Side-chain changes in a minibinder against a bacterial protein-tyrosine-phosphatase

The target is a bacterial protein-tyrosine-phosphatase.

Target sequence: MIKVMFVCHGNICRSPMAEFIFKNMVKQKGMSDNFHIASCATSTEEIGNSVYPPARRKLMEHNISCEGKRSVQLRKEDYNKFDYLVAMDQKNMRNIFKIIKEDRENKVYKLLDFTTTPKDIADPWYSGDFDTTYNEIYEGCRGLLDFINNRNFALVP

Starting binder sequence: MRLSRREHIRILQSFFFKLFAPELRSGQLSAEQLREILQARFGYRYSDAEIDRIVDAIVERVRAQ

Folding the sequences together gives this model.
């Protein structure tokens, strides 16, 4: 069981999009039983709120449901419960470290660092650009899955 | 499971070899550009010497193919 936690500021746009895009991706590959996938916030501002309607609509355009998702906060205990903590931008990275203090097991990554053109995923709450956000998250999730699959090959032979 | 520092470096070498091999092979990406990329991504965690080792291993694998 591989446990992946996506992290952003409010857990209503970027990290829920990543959660459900990645869930759909592993399902399409027949790997759903191998993964536990979640998302959370580094802040308290949106705790309990559902996925932001434009983000939900963007997911639905790609036949991806996020029904029932509510914003939850990253807890220090989550470090031991997950194998990967995946941030959307550098600010998320810094705020994760404020909560977990240190990353001794090399679990913390930034999503687009798994691609050839790494950058921060802009917060679509401010940019209004959910198309770019979706496409960047999709490419990052593809890179993340490749990284996870490569990990086993790199350690065995 | 907890990864040792050496195991994590090996994973990074393997992944980034696969990710950047086409651009390194074509000459579109230089070893120095790859070093800058990996320093930006992992410089907070790994020393310059460790990053150099990762880059050298990747470039050597590209040249061996």
């Amino acid at each position: 069981m591989i446990k992946v936690m996506f992290v952003c500021h409010g857990n209503i746009c970027r990290s829920p999009m990543a959660e459900f895009i990645f869930k759909n991706m592993v399902k399409q590959k027949g790997m759903s039983d191998n993964f536990h996938i979640a998302s959370c916030a580094t802040s308290t501002e949106e705790i309990g709120n559902s996925v932001y309607p434009p983000a939900r609509r963007k997911l639905m355009e790609h036949n991806i449901s996020c029904e029932g998702k509510r914003s939850v906060q990253l807890r220090k205990e989550d470090y031991n419960k997950f194998d990967y903590l995946v941030a959307m931008d550098q600010k998320n990275m810094r705020n994760i470290f404020k909560i977990i203090k240190e990353d001794r097991e090399n679990k913390v990554y930034k999503l687009l660092d798994f691609t050839t053109t790494p950058k921060d995923i802009a917060d679509p709450w401010y940019s209004g650009d959910f198309d770019t956000t979706y496409n960047e998250i999709y490419e990052g999730c593809r890179g993340l899955l490749d990284f996870i699959n490569n990990r086993n090959f790199a350690l065995v032979p | 499971m907890r990864l040792s520092r050496r195991e994590h470096i090996r994973i990074l070498q393997s992944f980034f070899f696969k990710l950047f091999a086409p651009e390194l092979r074509s000459g579109q990406l230089s070893a120095e550009q790859l070093r800058e990329i990996l320093q930006a991504r992992f410089g907070y965690r790994y020393s310059d010497a460790e990053i150099d080792r990762i880059v050298d291993a990747i470039v050597e694998r590209v040249r061996a193919q």

All structures and outcomes described here are computed predictions, and none has been tested in an experiment.

1. Introducing H to N at position 8 leaves the binder's predicted affinity about unchanged. H8, in the binder's first helix, rests against target N106 and hydrogen-bonds to target Y109. The smaller asparagine loses that bond and only grazes N106, while the backbone of binder I11 gains a hydrogen bond to target N150. The loss and gain may offset each other. The starting design is kept.

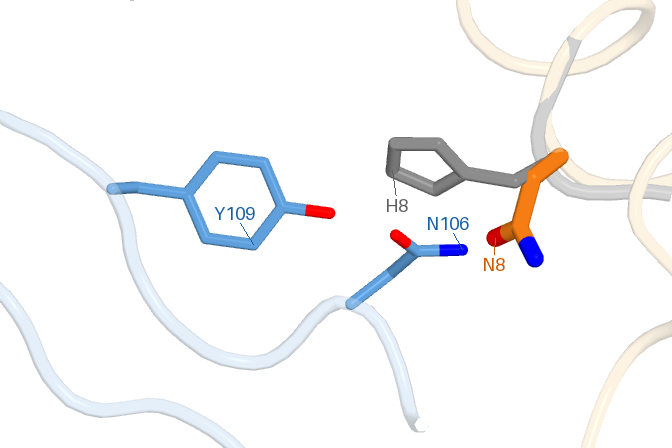
H to N at position 8, with the old side chain in gray, the new one in orange, and target N106 and Y109 in blue. The close-ups each come from a single predicted structure, whose polar contacts are dashed; a bond that most other predictions lack is treated as absent in the text.

2. With the starting design as the baseline, I to V at position 11 keeps predicted affinity about level. This first-helix isoleucine lies against target F147, R151 and L155. Valine, one carbon smaller, keeps those partners and also touches target A154, so either branched hydrophobic side chain seems to suit the patch. The variant is not adopted.

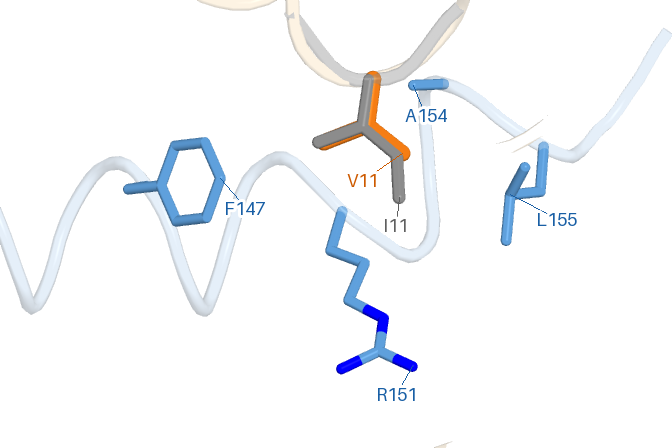
I to V at position 11, beside target F147, R151, A154 and L155.

3. Predicted affinity for the variant combining R to P at position 2, E to Q at position 7, I to V at position 11 and Y to W at position 44 goes up. Each position keeps its target partners: E105 for position 2 in the opening loop, L155 for position 7 in the first helix, F147, R151 and L155 for position 11, and M93 and F97 for position 44 in the second helix. Tryptophan's larger ring may cover its hydrophobic partners more fully, but the contacts do not reveal the source of the gain. All four substitutions are carried forward.

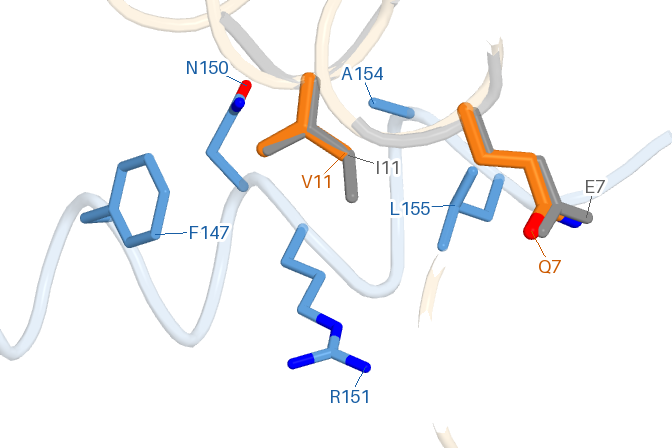
I to V at position 11 and E to Q at position 7, with target F147, N150, R151, A154 and L155.

4. Summed up briefly, the prediction for H to F at position 8, F to K at position 16, L to S at position 19 and W to L at position 44 is far worse. The binder can no longer be placed reliably on the target. Previously, binder H8 bonded to target Y109, F16 grazed target D113, L19 lay against target T115 and T116, and W44 covered target M93 and F97. Disturbing both helices at once may remove too much support, though no single substitution can be blamed.

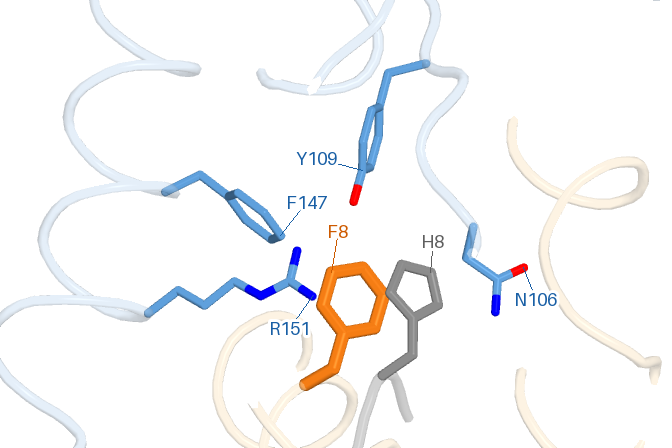
H to F at position 8, with target N106, Y109, F147 and R151.

5. Introducing S to T at position 4 leaves modelled affinity essentially where it was. Either residue, in the binder's opening loop, only brushes target N106. Threonine's extra methyl group apparently finds little to do, and serine stays.

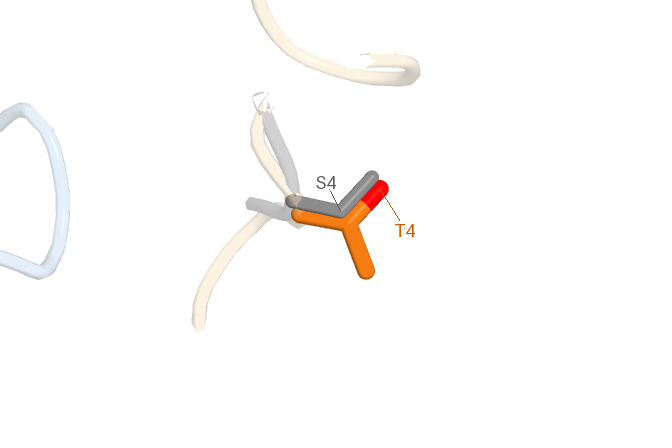
S to T at position 4, with no target residue near enough to draw.

6. Against the best design so far, R to M at position 45 lowers predicted affinity. From the binder's second helix, R45 forms a salt bridge with target D103, lies against and hydrogen-bonds to target N106, and bonds to the backbone of target V108. The methionine variant has no dependable binding arrangement. Methionine is long but lacks arginine's charge and hydrogen-bond donors, which this polar site probably needs. Arginine is retained.

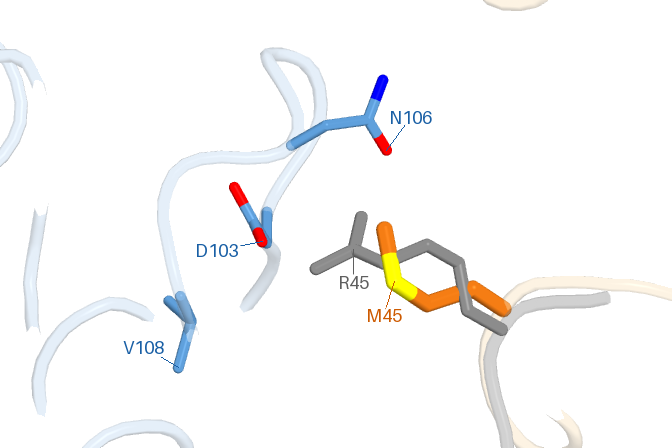
R to M at position 45, with target D103, N106 and V108.

7. Predicted affinity for the variant with H to D at position 8, L to V at position 29, A to E at position 31 and I to V at position 58 goes down. Binder D8 hydrogen-bonds to target N106 but gives up histidine's packing there and its bond to target Y109. The backbone of binder M1 also loses a bond to target R151. Positions 29, 31 and 58, in a loop, the second helix and the third helix respectively, make no lasting target contact before or after. Aspartate may be responsible, but so may changes within the binder's fold. None is kept.

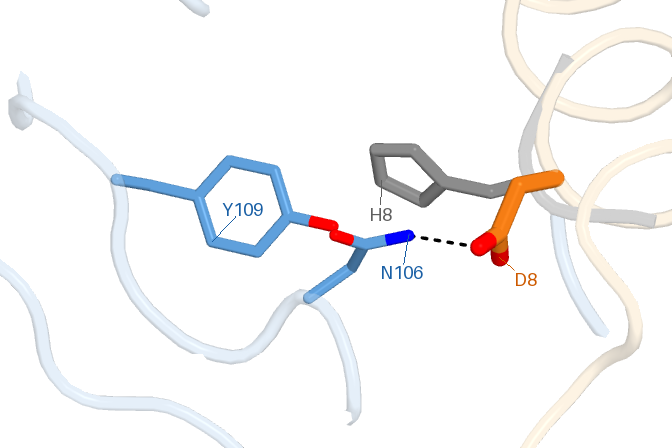
H to D at position 8, with target N106 and Y109.

8. In a word, the prediction for A to S at position 21 is neutral. Neither residue at this first-helix position engages the target steadily. Binder K18 loses its hydrogen bond to target N150, suggesting that this bond contributes little. Alanine remains.

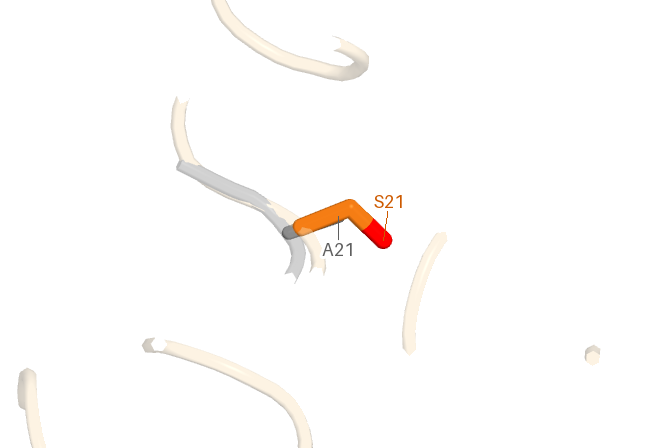
A to S at position 21, with no target residue close enough to show.

9. Introducing M to I at position 1, S to A at position 4, E to A at position 23 and R to G at position 45 decreases predicted affinity. None of the new residues holds a target contact. Gone are arginine's links to target D103, N106 and V108, the backbone bond from position 1 to target R151, and the faint touches made by positions 4 and 23. Binder P2 and L3 also leave target E105 and R151, although binder V11 and I37 pick up target A154 and P118. Losing arginine is a plausible cause, given variant 6, but the loosened opening loop may contribute. The variant is dropped.

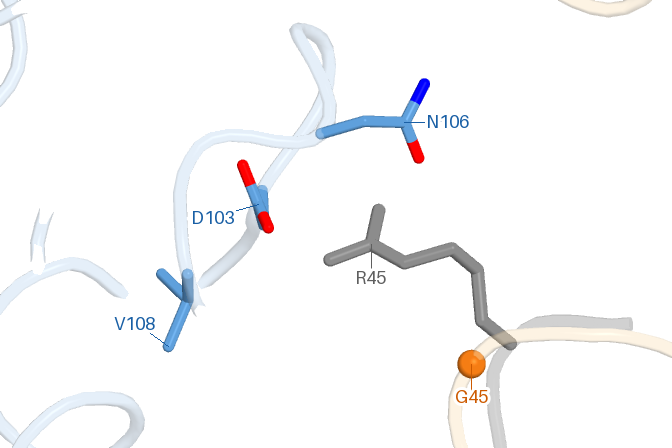
R to G at position 45, with target D103, N106 and V108.

10. With the best design so far as the baseline, L to F at position 19 sharply lowers predicted affinity. Leucine, in the binder's first helix, fits against target loop residues T115 and T116. With phenylalanine, the binder's placement becomes uncertain. Both side chains are hydrophobic, so the likely problem is shape, with a rigid ring too bulky for the space. Leucine stays.

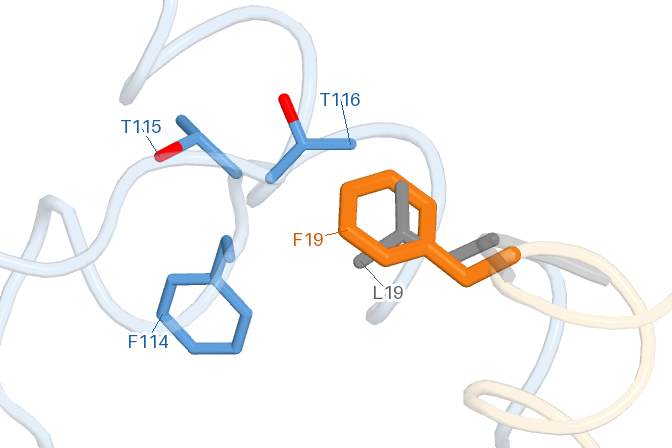
L to F at position 19, with target F114, T115 and T116.

11. Predicted affinity for the variant with F to Y at position 16 goes up. Phenylalanine in the first helix scarcely reaches target D113, whereas tyrosine hydrogen-bonds to that residue's backbone. The added hydroxyl probably turns a marginal contact into a useful one while preserving the ring. Binder R41 loses its packing against target P118, apparently an affordable cost. Tyrosine is carried forward.

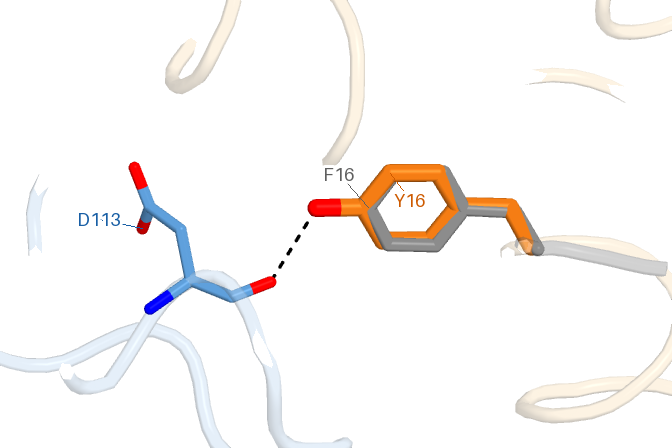
F to Y at position 16, with target D113.

12. Put briefly, L to Y at position 3 is predicted to be much worse. Leucine in the binder's opening loop leans on target R151, and the tyrosine variant yields no trustworthy model of the complex. A larger ring with a polar tip may not fit where leucine does, though there are no reliable new contacts to confirm this. Leucine is retained.

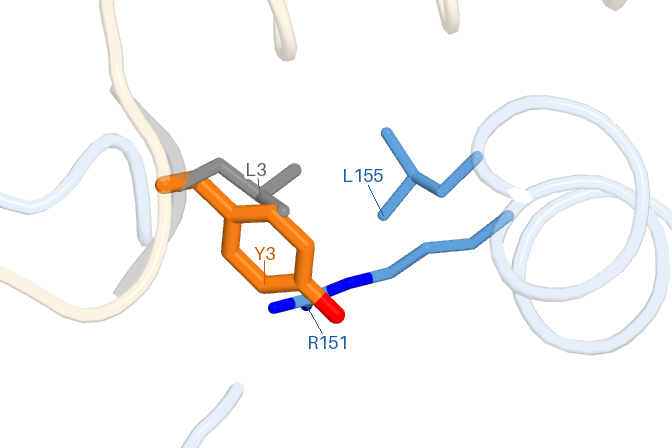
L to Y at position 3, overlaid on the earlier design's pose, with target R151 and L155.

13. Introducing S to Y at position 14, F to T at position 15, F to R at position 20 and R to L at position 45 greatly decreases predicted affinity. Beforehand, binder S14 bonds to target N150, F15 nestles among target F114, D146 and F147, and F20 rests on target T116. Afterwards, no binding mode is convincing. Two aromatic contacts are replaced, and leucine cannot reproduce arginine's polar bonds, so several losses may add up. All four substitutions are discarded.

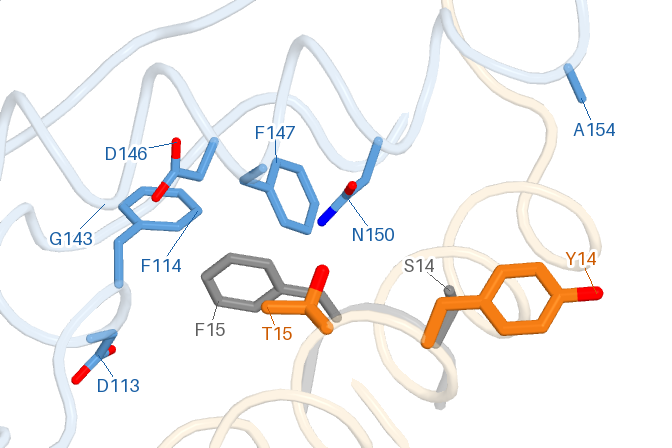
F to T at position 15 and S to Y at position 14, with target residues including F114, D146, F147 and N150.

14. Relative to the best design so far, E to L at position 23 raises predicted affinity. Glutamate, late in the first helix, only skims target T116, while leucine settles against it. A nonpolar side chain plausibly suits threonine's methyl group and extends the patch formed by binder L19 and F20. Although binder F42 loses contact with target Y109, leucine is carried forward.

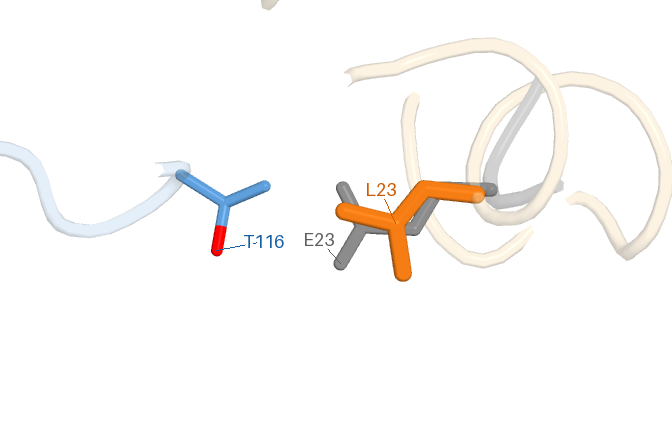
E to L at position 23, with target T116.

15. Predicted affinity for the variant with Q to I at position 7 stays about the same. Both residues lie against target L155, as the original glutamate does. This contact seems tolerant of different chemistry, with no evident reward for greater hydrophobicity. Glutamine remains.

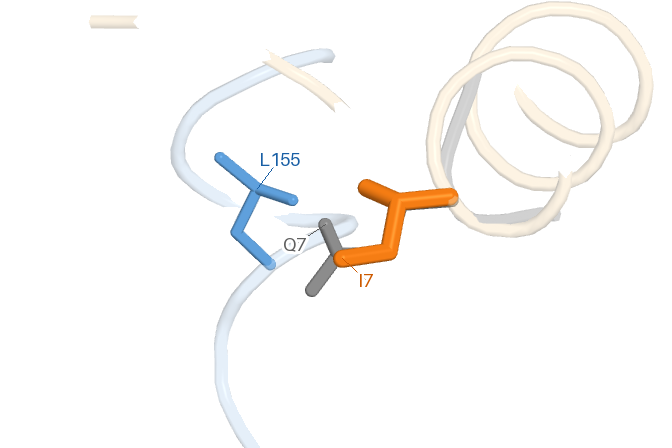
Q to I at position 7, with target L155.

16. If one word sums up the prediction for R to E at position 6, it is neutral. Neither side chain has a persistent target contact from this first-helix position, which probably explains why reversing the charge matters so little. Arginine is kept.

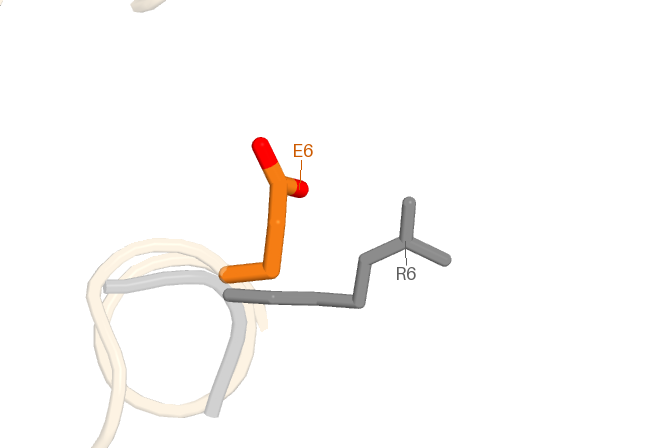
R to E at position 6, with no target residue within drawing range.

17. Introducing H to N at position 8, V to D at position 11, S to F at position 14 and W to Q at position 44 steeply decreases predicted affinity. Binder N8 bonds to target R151 instead of Y109. Binder D11 keeps target F147 and gains a salt bridge with R151 but loses L155, while position 14 shifts from target A154 to N150. Binder Q44 lets go of target M93 and F97. Elsewhere, binder M1, L3 and Q7 lose their contacts, and F15 gains target G143. The new polar bonds apparently cannot replace the lost hydrophobic packing, though individual effects are not separable here. The variant is set aside.

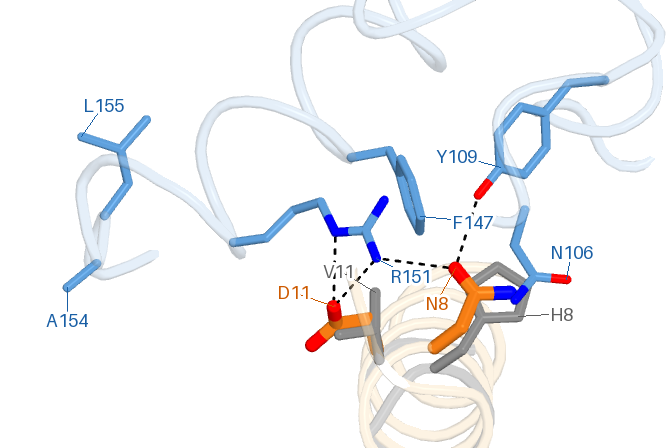
V to D at position 11 and H to N at position 8, with target residues including N106, Y109, F147, R151 and L155.

18. Against the best design so far, combining M to H at position 1, L to P at position 19, F to N at position 20 and R to L at position 45 lowers predicted affinity by a wide margin. The binder has no clear placement. Proline may distort the first helix where it meets target T115 and T116, asparagine removes a ring from T116, and leucine cannot form a salt bridge with target D103. The fate of position 1's backbone bond to target R151 is unknown. Any of these could contribute, and none is kept.

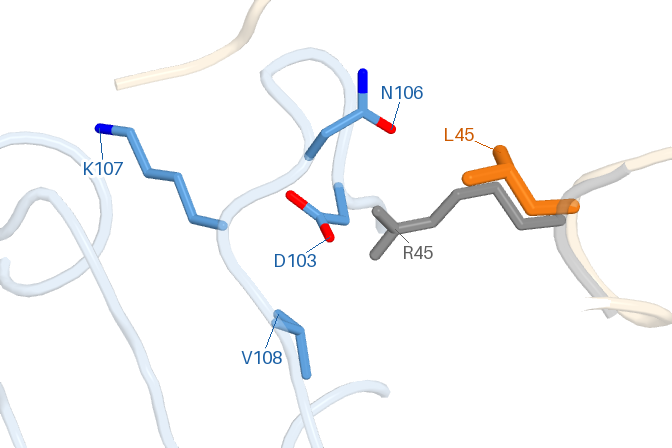
R to L at position 45, overlaid on the earlier design's pose, with target D103, N106, K107 and V108.

The best design overall is variant 14, which has a confidently modelled interface and is predicted to bind far better than the start. It carries R to P at position 2, E to Q at position 7, I to V at position 11, F to Y at position 16, E to L at position 23 and Y to W at position 44.

Final binder sequence: MPLSRRQHIRVLQSFYFKLFAPLLRSGQLSAEQLREILQARFGWRYSDAEIDRIVDAIVERVRAQ

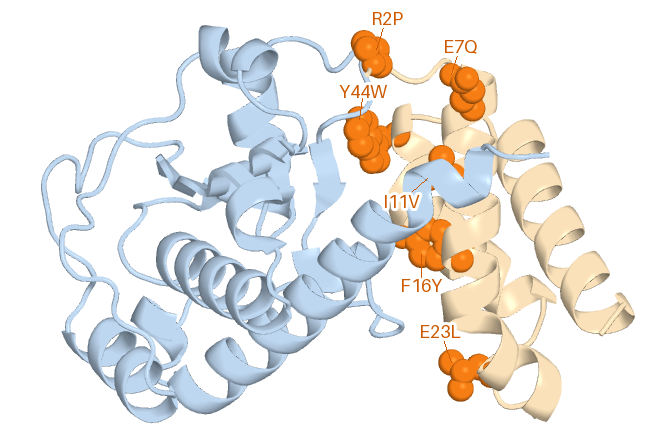
The final complex, with the target in pale blue, the binder in pale orange, and side chains that differ from the start as orange spheres.

Against this target, the predictions favor a largely hydrophobic first-helix face. Binder V11, L12 and F15 gather around target F147, while binder L19, F20 and L23 cover target T116. Leucine at binder position 3 rests on target R151 and L155, and an aromatic residue at position 44 meets target M93 and F97, although tryptophan's contribution is never isolated.

They also favor well-placed polar groups: arginine at binder position 45 for target D103, N106 and V108, and tyrosine at position 16 for the backbone of target D113. Binder R41 bonds to target D113, T115 and T117 but is never varied. Binder H8 bonds to target Y109, though asparagine does about as well in the starting design.

The predictions disfavor removing binder R45, or placing tyrosine at position 3 or phenylalanine at position 19. Combinations that make the hydrophobic contacts polar also fare poorly, while the single substitutions tried at positions 4, 6, 7 and 21 make little predicted difference.